Biochemist: The target is quinol monooxygenase YgiN from Pseudomonadota: MNTSATERFVSLVGTYEIDPLDAAAFARIATASVDQIAGKPGCLYYSASQDLKQANVFHLTEGWATQEALDAHLSSPDFLTMLEQAFTLRIVRRDIYVSESAGRTLLG

The starting nanobody, numbered sequentially along its chain, is: QVQLVESGGGLVQAGGSLRLSCAASGRTFIFYAFGWFRQAPGKEREFVAAIGPSGKSTYYADSVKGRFTISRDNAKNTVYLQMNSLKPEDTAVYYCAADDQHFNDVDDPSGYDYWGQGTQVTVSS

In silico complex, binder last:
């Protein structure tokens, strides 16, 4: 695909460290969510990854066309239900960052 | 980080009702579980109720089950404790607390990183 500058968007990067006994359960919740969330209005990309050096650490990388789209997702019943399921697990650390991006250009 | 401010405490006759509110700051409200704790003079802080991020998972101390209801309004960043059929033994300072790690021991105050200033509830005979 030819590269072009994208418009401004909202980037979300998350890291979850899960108690090792619950890591498999967290992975299942995250796996089930990916296609559903990626199809939401305004979602530019959504990826959930397991860390290569720490099997109980998971990374979320998300792009949203607008803050309104991200806010709608975060307040949606399906997201809140998924969050409640994850809440039953022992989450050791959770770091979620949101940034405004001026755009992105495909390099490869 | 979240800041918590309680309100709604006061003096009430036994058998009466009060609703406590806990206003929380910030967009991260939905990522927090919340608890209500209380402390009477000369006693240790005790668990009252807790609520998960969606508002569907709720937990209550046996002493308040059936009389108190915890709820949250994610649009208003506010947690509520509706207290009905109040008894003199419910007299205490009530604290709102937040947990961003979603630890499994919801009744353990050490699992909560953020605390409000407390609001006094006094139930007279």
């Amino acid at each position: 695909m030819n590269t072009s500058a994208t418009e401004r968007f909202v980037s979300l990067v998350g890291t979850y460290e899960i108690d090792p006994l619950d890591a498999a359960a967290f992975a299942r919740i995250a796996t089930a969510s990916v296609d559903q969330i990626a199809g939401k209005p305004g979602c530019l990309y959504y990826s959930a990854s397991q860390d290569l050096k720490q099997a109980n650490v998971f990374h979320l990388t998300e792009g949203w066309a607008t803050q309104e789209a991200l806010d709608a997702h975060l307040s949606s019943p399906d997201f809140l239900t998924m969050l409640e399921q994850a809440f039953t697990l022992r989450i050791v650390r959770r770091d979620i960052y949101v940034s405004e991006s001026a755009g992105r250009t495909l390099l490869g | 980080q979240v800041q918590l401010v309680e309100s709604g405490g006061g003096l009430v006759q036994a058998g009466g009702s009060l609703r406590l509110s806990c206003a929380a700051s910030g967009r991260t409200f939905i990522f927090y579980a919340f608890g209500w704790f209380r402390q009477a003079p000369g006693k240790e802080r005790e668990f009252v109720a807790a609520i998960g991020p969606s508002g569907k998972s709720t937990y209550y101390a046996d002493s308040v089950k059936g009389r108190f209801t915890i709820s949250r309004d994610n649009a208003k960043n506010t947690v509520y404790l509706q207290m009905n059929s109040l008894k003199p033994e419910d007299t205490a300072v009530y604290y709102c607390a937040a947990d961003d790690q979603h630890f499994n021991d919801v009744d353990d105050p050490s699992g909560y990183d953020y605390w409000g200033q407390g609001t006094q509830v006094t139930v007279s005979s």

Structural biologist: Every structure and binding outcome here is computed rather than measured.

Biochemist: The first trial puts D99L and Q101R into CDR3. Do they leave binding intact?

Structural biologist: Yes, and they improve it in the prediction, making this the baseline. Leu99 grazes the target's Phe87, where aspartate had no steady contact. Arg101 rests against target Ile91, which glutamine only brushed, and the binder's Phe103 gains a backbone hydrogen bond with Phe87. Removing a charge beside an aromatic ring may help, but the mutations share the credit.

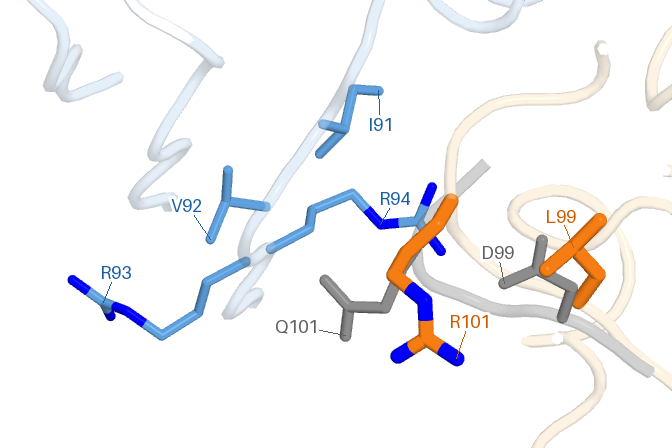
Q101R and D99L near target Ile91, Val92 and Arg94, with old side chains gray, new ones orange and target residues blue. Dashes in these pictures mark polar contacts in a single prediction; the text follows the consensus of the predictions, so the two can differ.

Biochemist: Which direction does affinity move with F31Y in CDR1 and D100S in CDR3?

Structural biologist: Nowhere much, by the prediction, so the baseline stays. Tyr31 keeps phenylalanine's contacts with the target's Phe79 and Arg94 and adds Leu74 and Ile96, so this largely hydrophobic patch seems to accept either ring. Ser100, like aspartate, only skims the target.

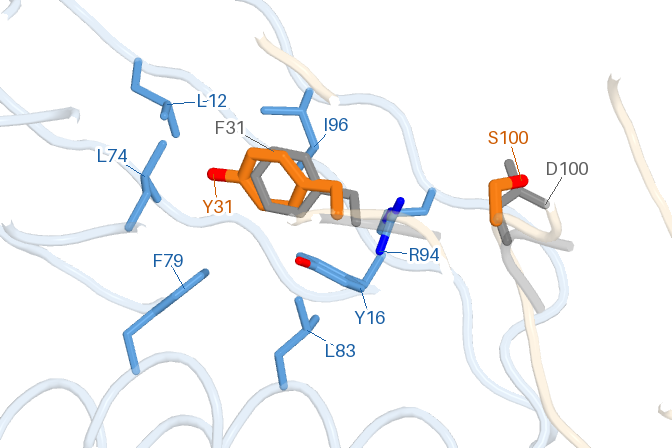
F31Y and D100S with target Leu74, Phe79, Arg94 and Ile96.

Biochemist: Would you keep or drop the CDR1 pair R27K and F31N?

Structural biologist: Drop it; predicted binding suffers badly. The binder's Arg27 only brushed the target, whereas Phe31 lay against target Phe79 and Arg94. A small polar asparagine probably replaces that ring poorly, but the variant cannot be placed reliably, so its contacts are unknown.

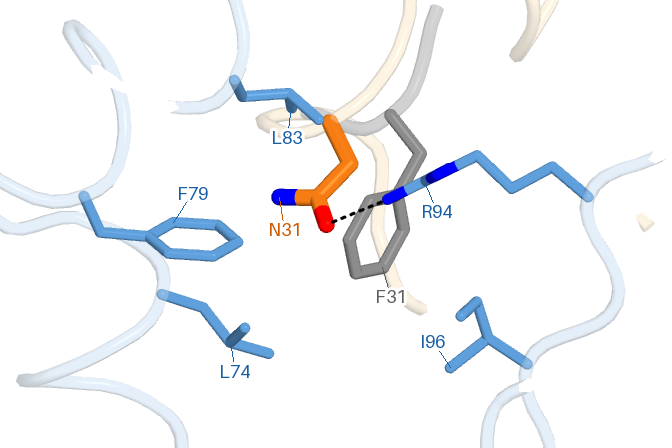
F31N with target Leu74, Phe79 and Arg94.

Biochemist: Does binding survive F31L with S54L in CDR2?

Structural biologist: It is predicted to weaken, again without a trustworthy pose. Leucine lacks both the ring of the binder's Phe31 and the hydroxyl with which Ser54 hydrogen-bonds to the target's Glu84. Either loss could matter.

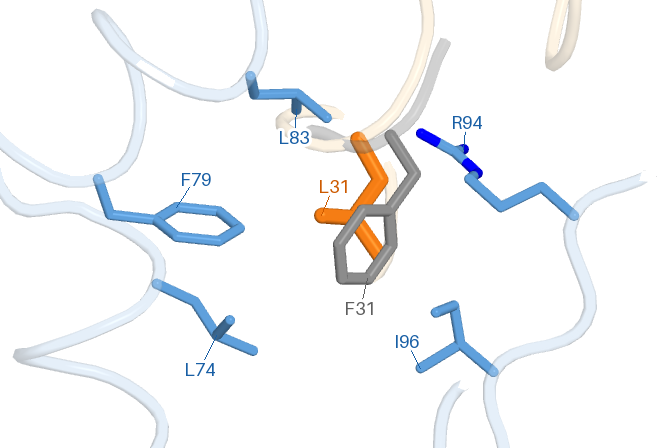
F31L with target Phe79, Leu83 and Arg94.

Biochemist: Where does affinity go with H102G and N104Q in CDR3?

Structural biologist: Sharply upward in the prediction, and this becomes the baseline. Gly102 gives up histidine's hydrogen bond to the target's Leu89 backbone and its contact with Arg90. Gln104 now lies against Arg90 and hydrogen-bonds to the target's Thr88 backbone, where asparagine held nothing steadily. Glycine may give the loop room while the longer amide supplies reach.

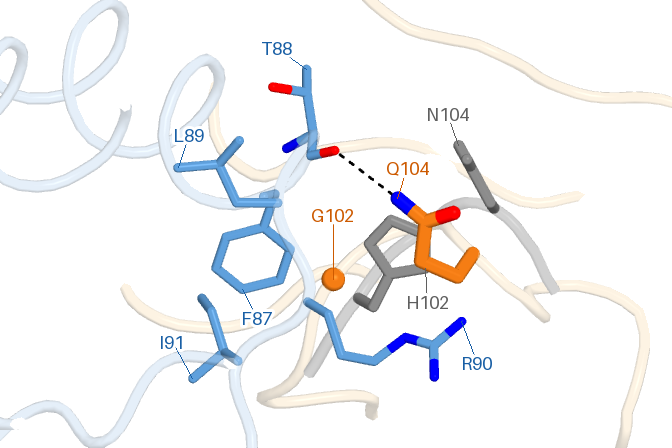
H102G and N104Q with target Thr88, Leu89 and Arg90.

Biochemist: Keep or drop I30V in CDR1 with F103L in CDR3?

Structural biologist: Either way; predicted binding hardly shifts, and the baseline stands. Val30 meets the target's Leu80 instead of Leu74, one hydrophobic contact for another. Leu103 loses phenylalanine's contact with target Glu84 but still sits against Phe87 and keeps the backbone bond to it.

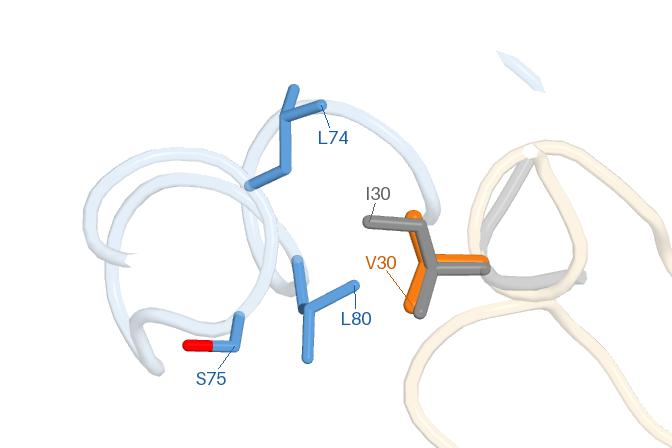
I30V with target Leu74 and Leu80.

Biochemist: Do G52A and S57E in CDR2 leave binding intact?

Structural biologist: No, they severely impair predicted binding. The binder's Ser57 hydrogen-bonded to the target's Glu84; glutamate puts a negative charge beside it instead, and repulsion is a likely cost. Ala52 loses glycine's faint touch on Glu84, and the binder's Ser54 loses its backbone bond there.

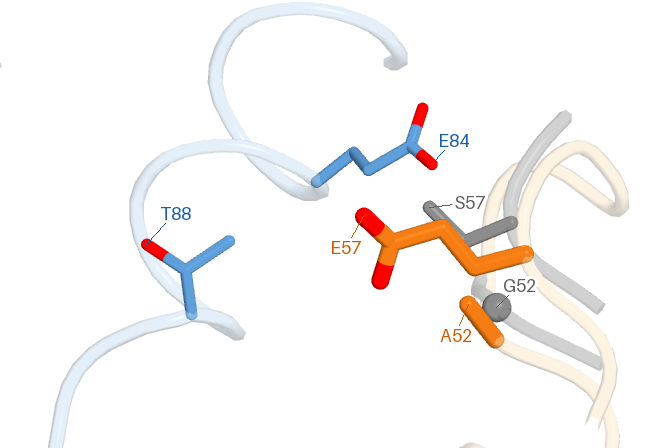
S57E and G52A with target Glu84 and Thr88.

Biochemist: Which way does affinity move with K56P in CDR2 and F103W?

Structural biologist: Steeply downward, as modelled. Position 56 has little target contact before or after, but neighbouring Ser57 loses its backbone bond to the target's Glu84, perhaps because proline constrains the loop. Trp103 holds on to target Phe87 but loses Glu84, so either mutation could contribute.

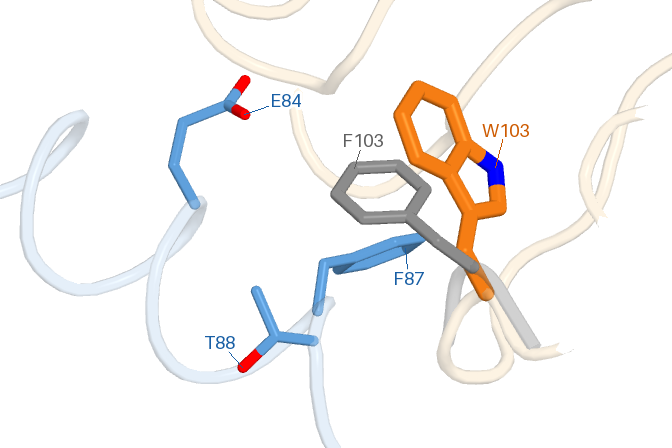
F103W with target Glu84, Phe87 and Thr88.

Biochemist: Would you keep S54W with L99A?

Structural biologist: Drop it; computed binding is far weaker. Trp54 adds contact with the target's Pro77 but forfeits serine's side-chain hydrogen bond to Glu84. Ala99, like leucine, just grazes target Phe87. Extra surface apparently cannot make up for the lost hydroxyl, the shortened side chain at 99, or both.

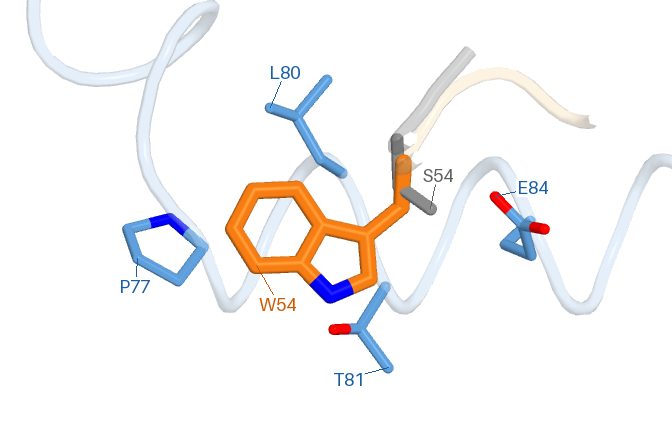
S54W with target Pro77, Leu80 and Glu84.

Biochemist: Does binding hold with G102Y and D105L in CDR3?

Structural biologist: No, the predicted loss is large. Tyr102 presses against the target's Thr88, Leu89 and Arg90, a stretch glycine hardly reached, while Leu105 loses aspartate's faint contact with Arg90. The loop may need glycine's flexibility or the acid near that arginine; the added contacts don't explain the loss.

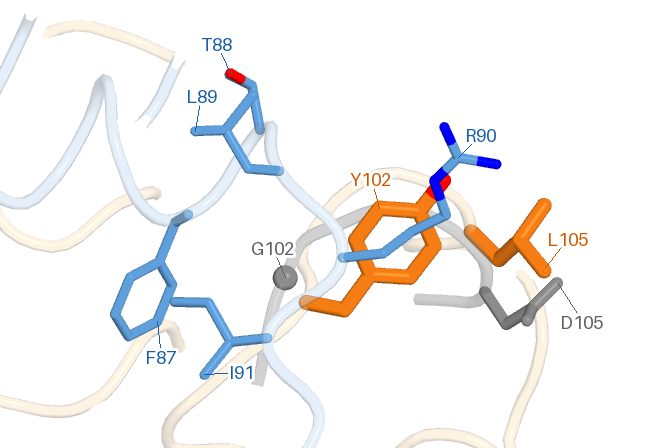
G102Y and D105L with target Thr88, Leu89 and Arg90.

Biochemist: What direction does affinity take with L99K and F103V?

Structural biologist: Downward, in the prediction. Lys99 skims the target's Phe87 as leucine did, but brings a charge to that ring. Val103 keeps its hold on Phe87, yet it and the binder's Pro53 and Ser57 no longer nestle against target Glu84, which suggests a looser fit on that helix.

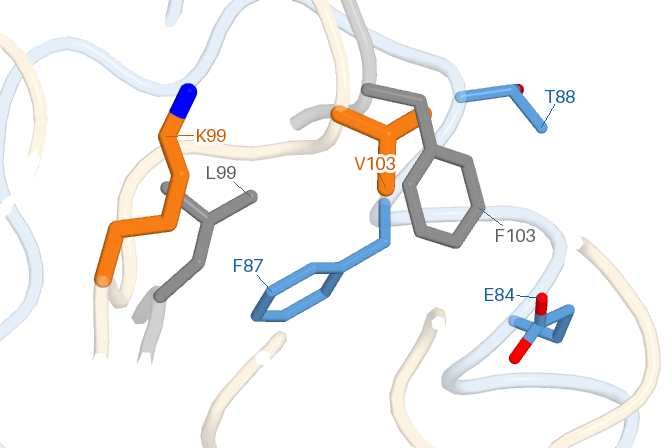
F103V and L99K with target Glu84 and Phe87.

Biochemist: Keep or drop R101Q with G102H, restoring both starting residues?

Structural biologist: Drop it; predicted binding falls sharply. Both positions touch the target around Phe87 and Ile91 just as lightly as before, so their contacts don't explain it. Farther away, the binder's Phe31 trades target Leu74 for Leu83, hinting that the loop affects how the nanobody sits.

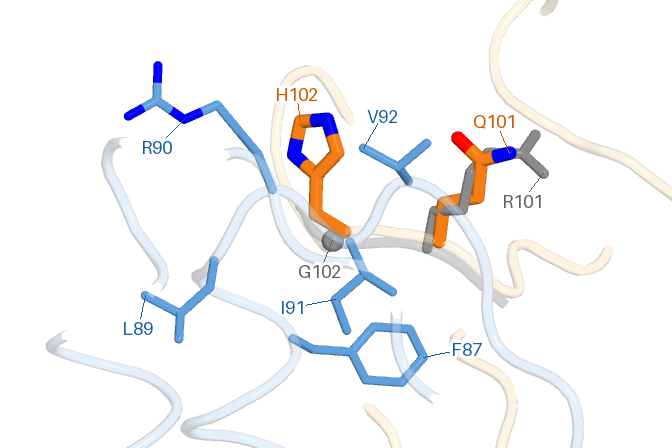
R101Q and G102H with target Phe87, Leu89 and Ile91.

Biochemist: Do I30W and F103V leave binding intact?

Structural biologist: No, they are predicted to impair it greatly. Trp30 keeps isoleucine's contact with the target's Leu74 and spreads onto polar Asp71 and Ser75, perhaps a poor setting for so large a ring. Val103 again loses target Glu84, so the blame cannot be assigned.

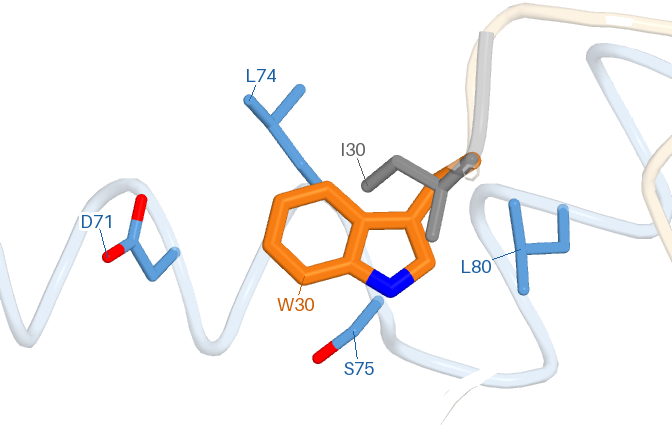
I30W with target Asp71, Leu74 and Ser75.

Biochemist: Which direction does affinity move with I30H and G52P?

Structural biologist: Far downward, as computed. His30 adds the target's Ser75 to Leu74, while Pro52 loses glycine's slight contact with Glu84. The binder's Ala33 leaves target Phe87, and Ser54 loses its backbone bond to Glu84. That bond also vanishes in the Ala52 variant, suggesting CDR2 needs glycine here.

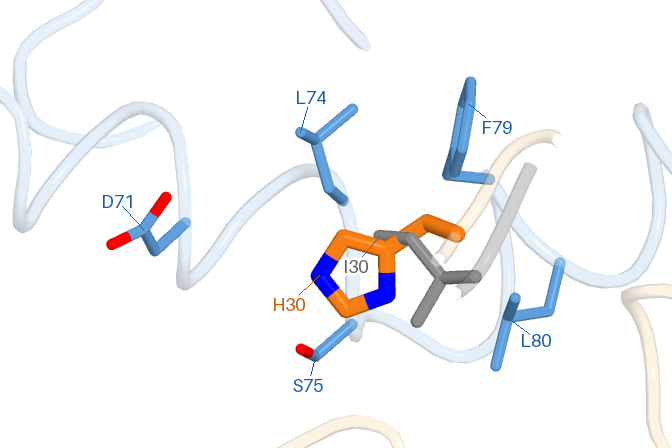
I30H with target Leu74 and Ser75.

Biochemist: Would you keep L99I with F103W?

Structural biologist: Drop it; modelled binding suffers. Ile99 brushes the target's Phe87 much as leucine does. Trp103 retains the backbone bond but no longer lies against Phe87 or Glu84, so it may be too bulky to settle on this helix.

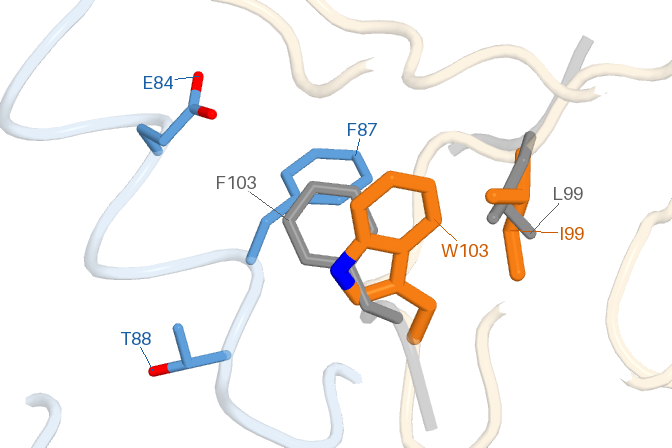
F103W and L99I with target Glu84, Phe87 and Thr88.

Biochemist: Is binding preserved with S57R and L99M?

Structural biologist: No, it is predicted to weaken. Arginine might seem a natural partner for the target's Glu84, but Arg57 merely leans on it, with no salt bridge and none of serine's hydrogen bonds. Met99 keeps leucine's light touch on target Phe87. Serine's short reach probably matters more than an opposite charge.

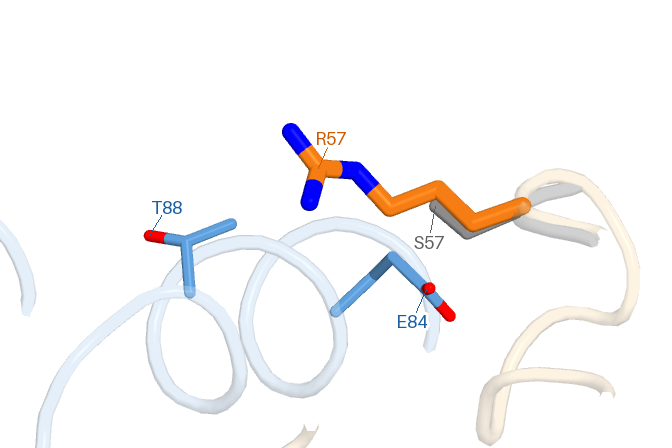
S57R with target Glu84 and Thr88.

Biochemist: Where does affinity go with I30V and D100S together?

Structural biologist: Upward in the prediction, giving a new baseline. Val30 lightly touches the target's Leu74, Leu80 and Leu83, where isoleucine rested on Leu74, and Ser100 skims the same residues as aspartate. The binder's Phe31 gains target Ile96, and Phe103 gains Thr88. Smaller side chains may let those rings settle, though each mutation appeared earlier in a neutral pair and neither earns sole credit.

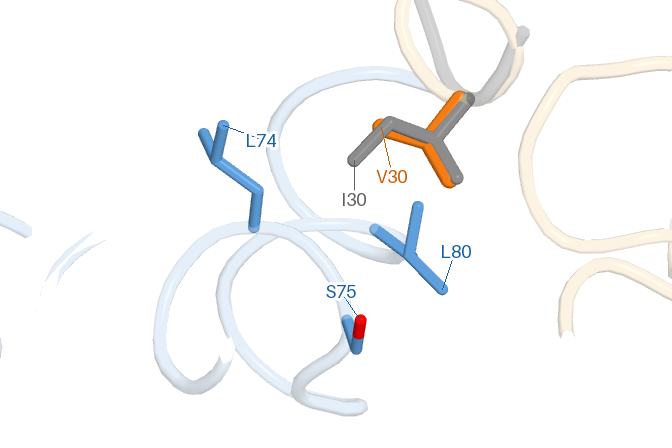
I30V with target Leu74, Ser75 and Leu80.

Biochemist: Keep or drop F31M with S100R?

Structural biologist: Drop it; predicted binding declines. Met31 retains phenylalanine's contacts, and Arg100 turns serine's light touch into hydrogen bonds with the target's Arg94 and a salt bridge with Asp95. However, the binder's Gln104 loses its bond to the target's Thr88 backbone. That loss, or the missing ring, may outweigh the gains.

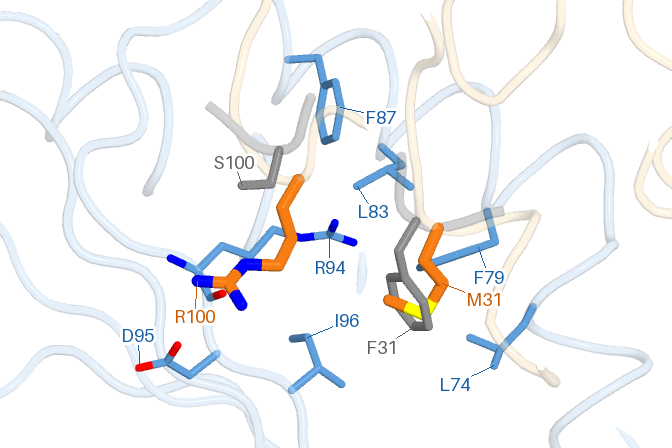
F31M and S100R with target Phe79, Arg94, Asp95 and Ile96.

Biochemist: Which design comes out best overall?

Structural biologist: The one carrying I30V, D99L, D100S, Q101R, H102G and N104Q. It is predicted to bind far better than the start, with a confidently modelled interface: QVQLVESGGGLVQAGGSLRLSCAASGRTFVFYAFGWFRQAPGKEREFVAAIGPSGKSTYYADSVKGRFTISRDNAKNTVYLQMNSLKPEDTAVYYCAALSRGFQDVDDPSGYDYWGQGTQVTVSS

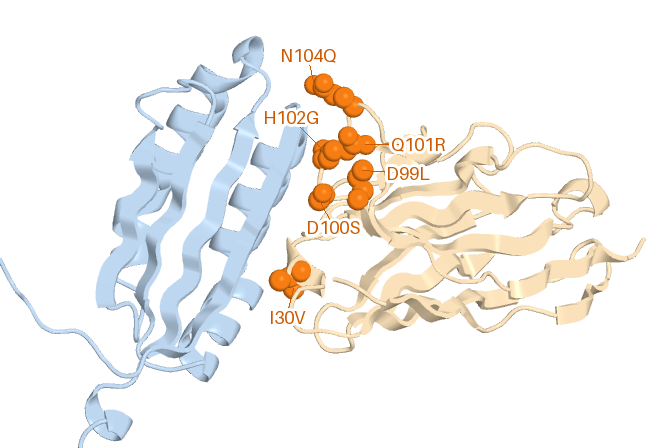
The whole final complex, with the target pale blue, the binder pale orange and side chains that differ from the start as orange spheres.

Biochemist: What does this target want from a binder?

Structural biologist: The predictions favor an aromatic ring at binder position 31, against the target's Leu74, Phe79 and Ile96, with a modest aliphatic residue at 30. They favor serines at 54 and 57 to hydrogen-bond with target Glu84, supported by the binder's Gly52 and Pro53. In CDR3 they favor phenylalanine, or perhaps leucine, at 103 against target Phe87, and glutamine at 104 reaching Thr88 and Arg90, alongside the binder's Leu99, Ser100, Arg101 and Gly102. Arg101 bonds backbone to backbone with target Ile91, while binder Arg27 hydrogen-bonds to Gln67 and Ala33 meets Phe87.

They disfavor an acid beside target Glu84, new prolines in CDR2, rings at binder positions 30, 54 and 102, and tryptophan or valine at 103. Since the mutations come in pairs, each preference is an inference, but added contacts repeatedly fail to bring better predicted binding.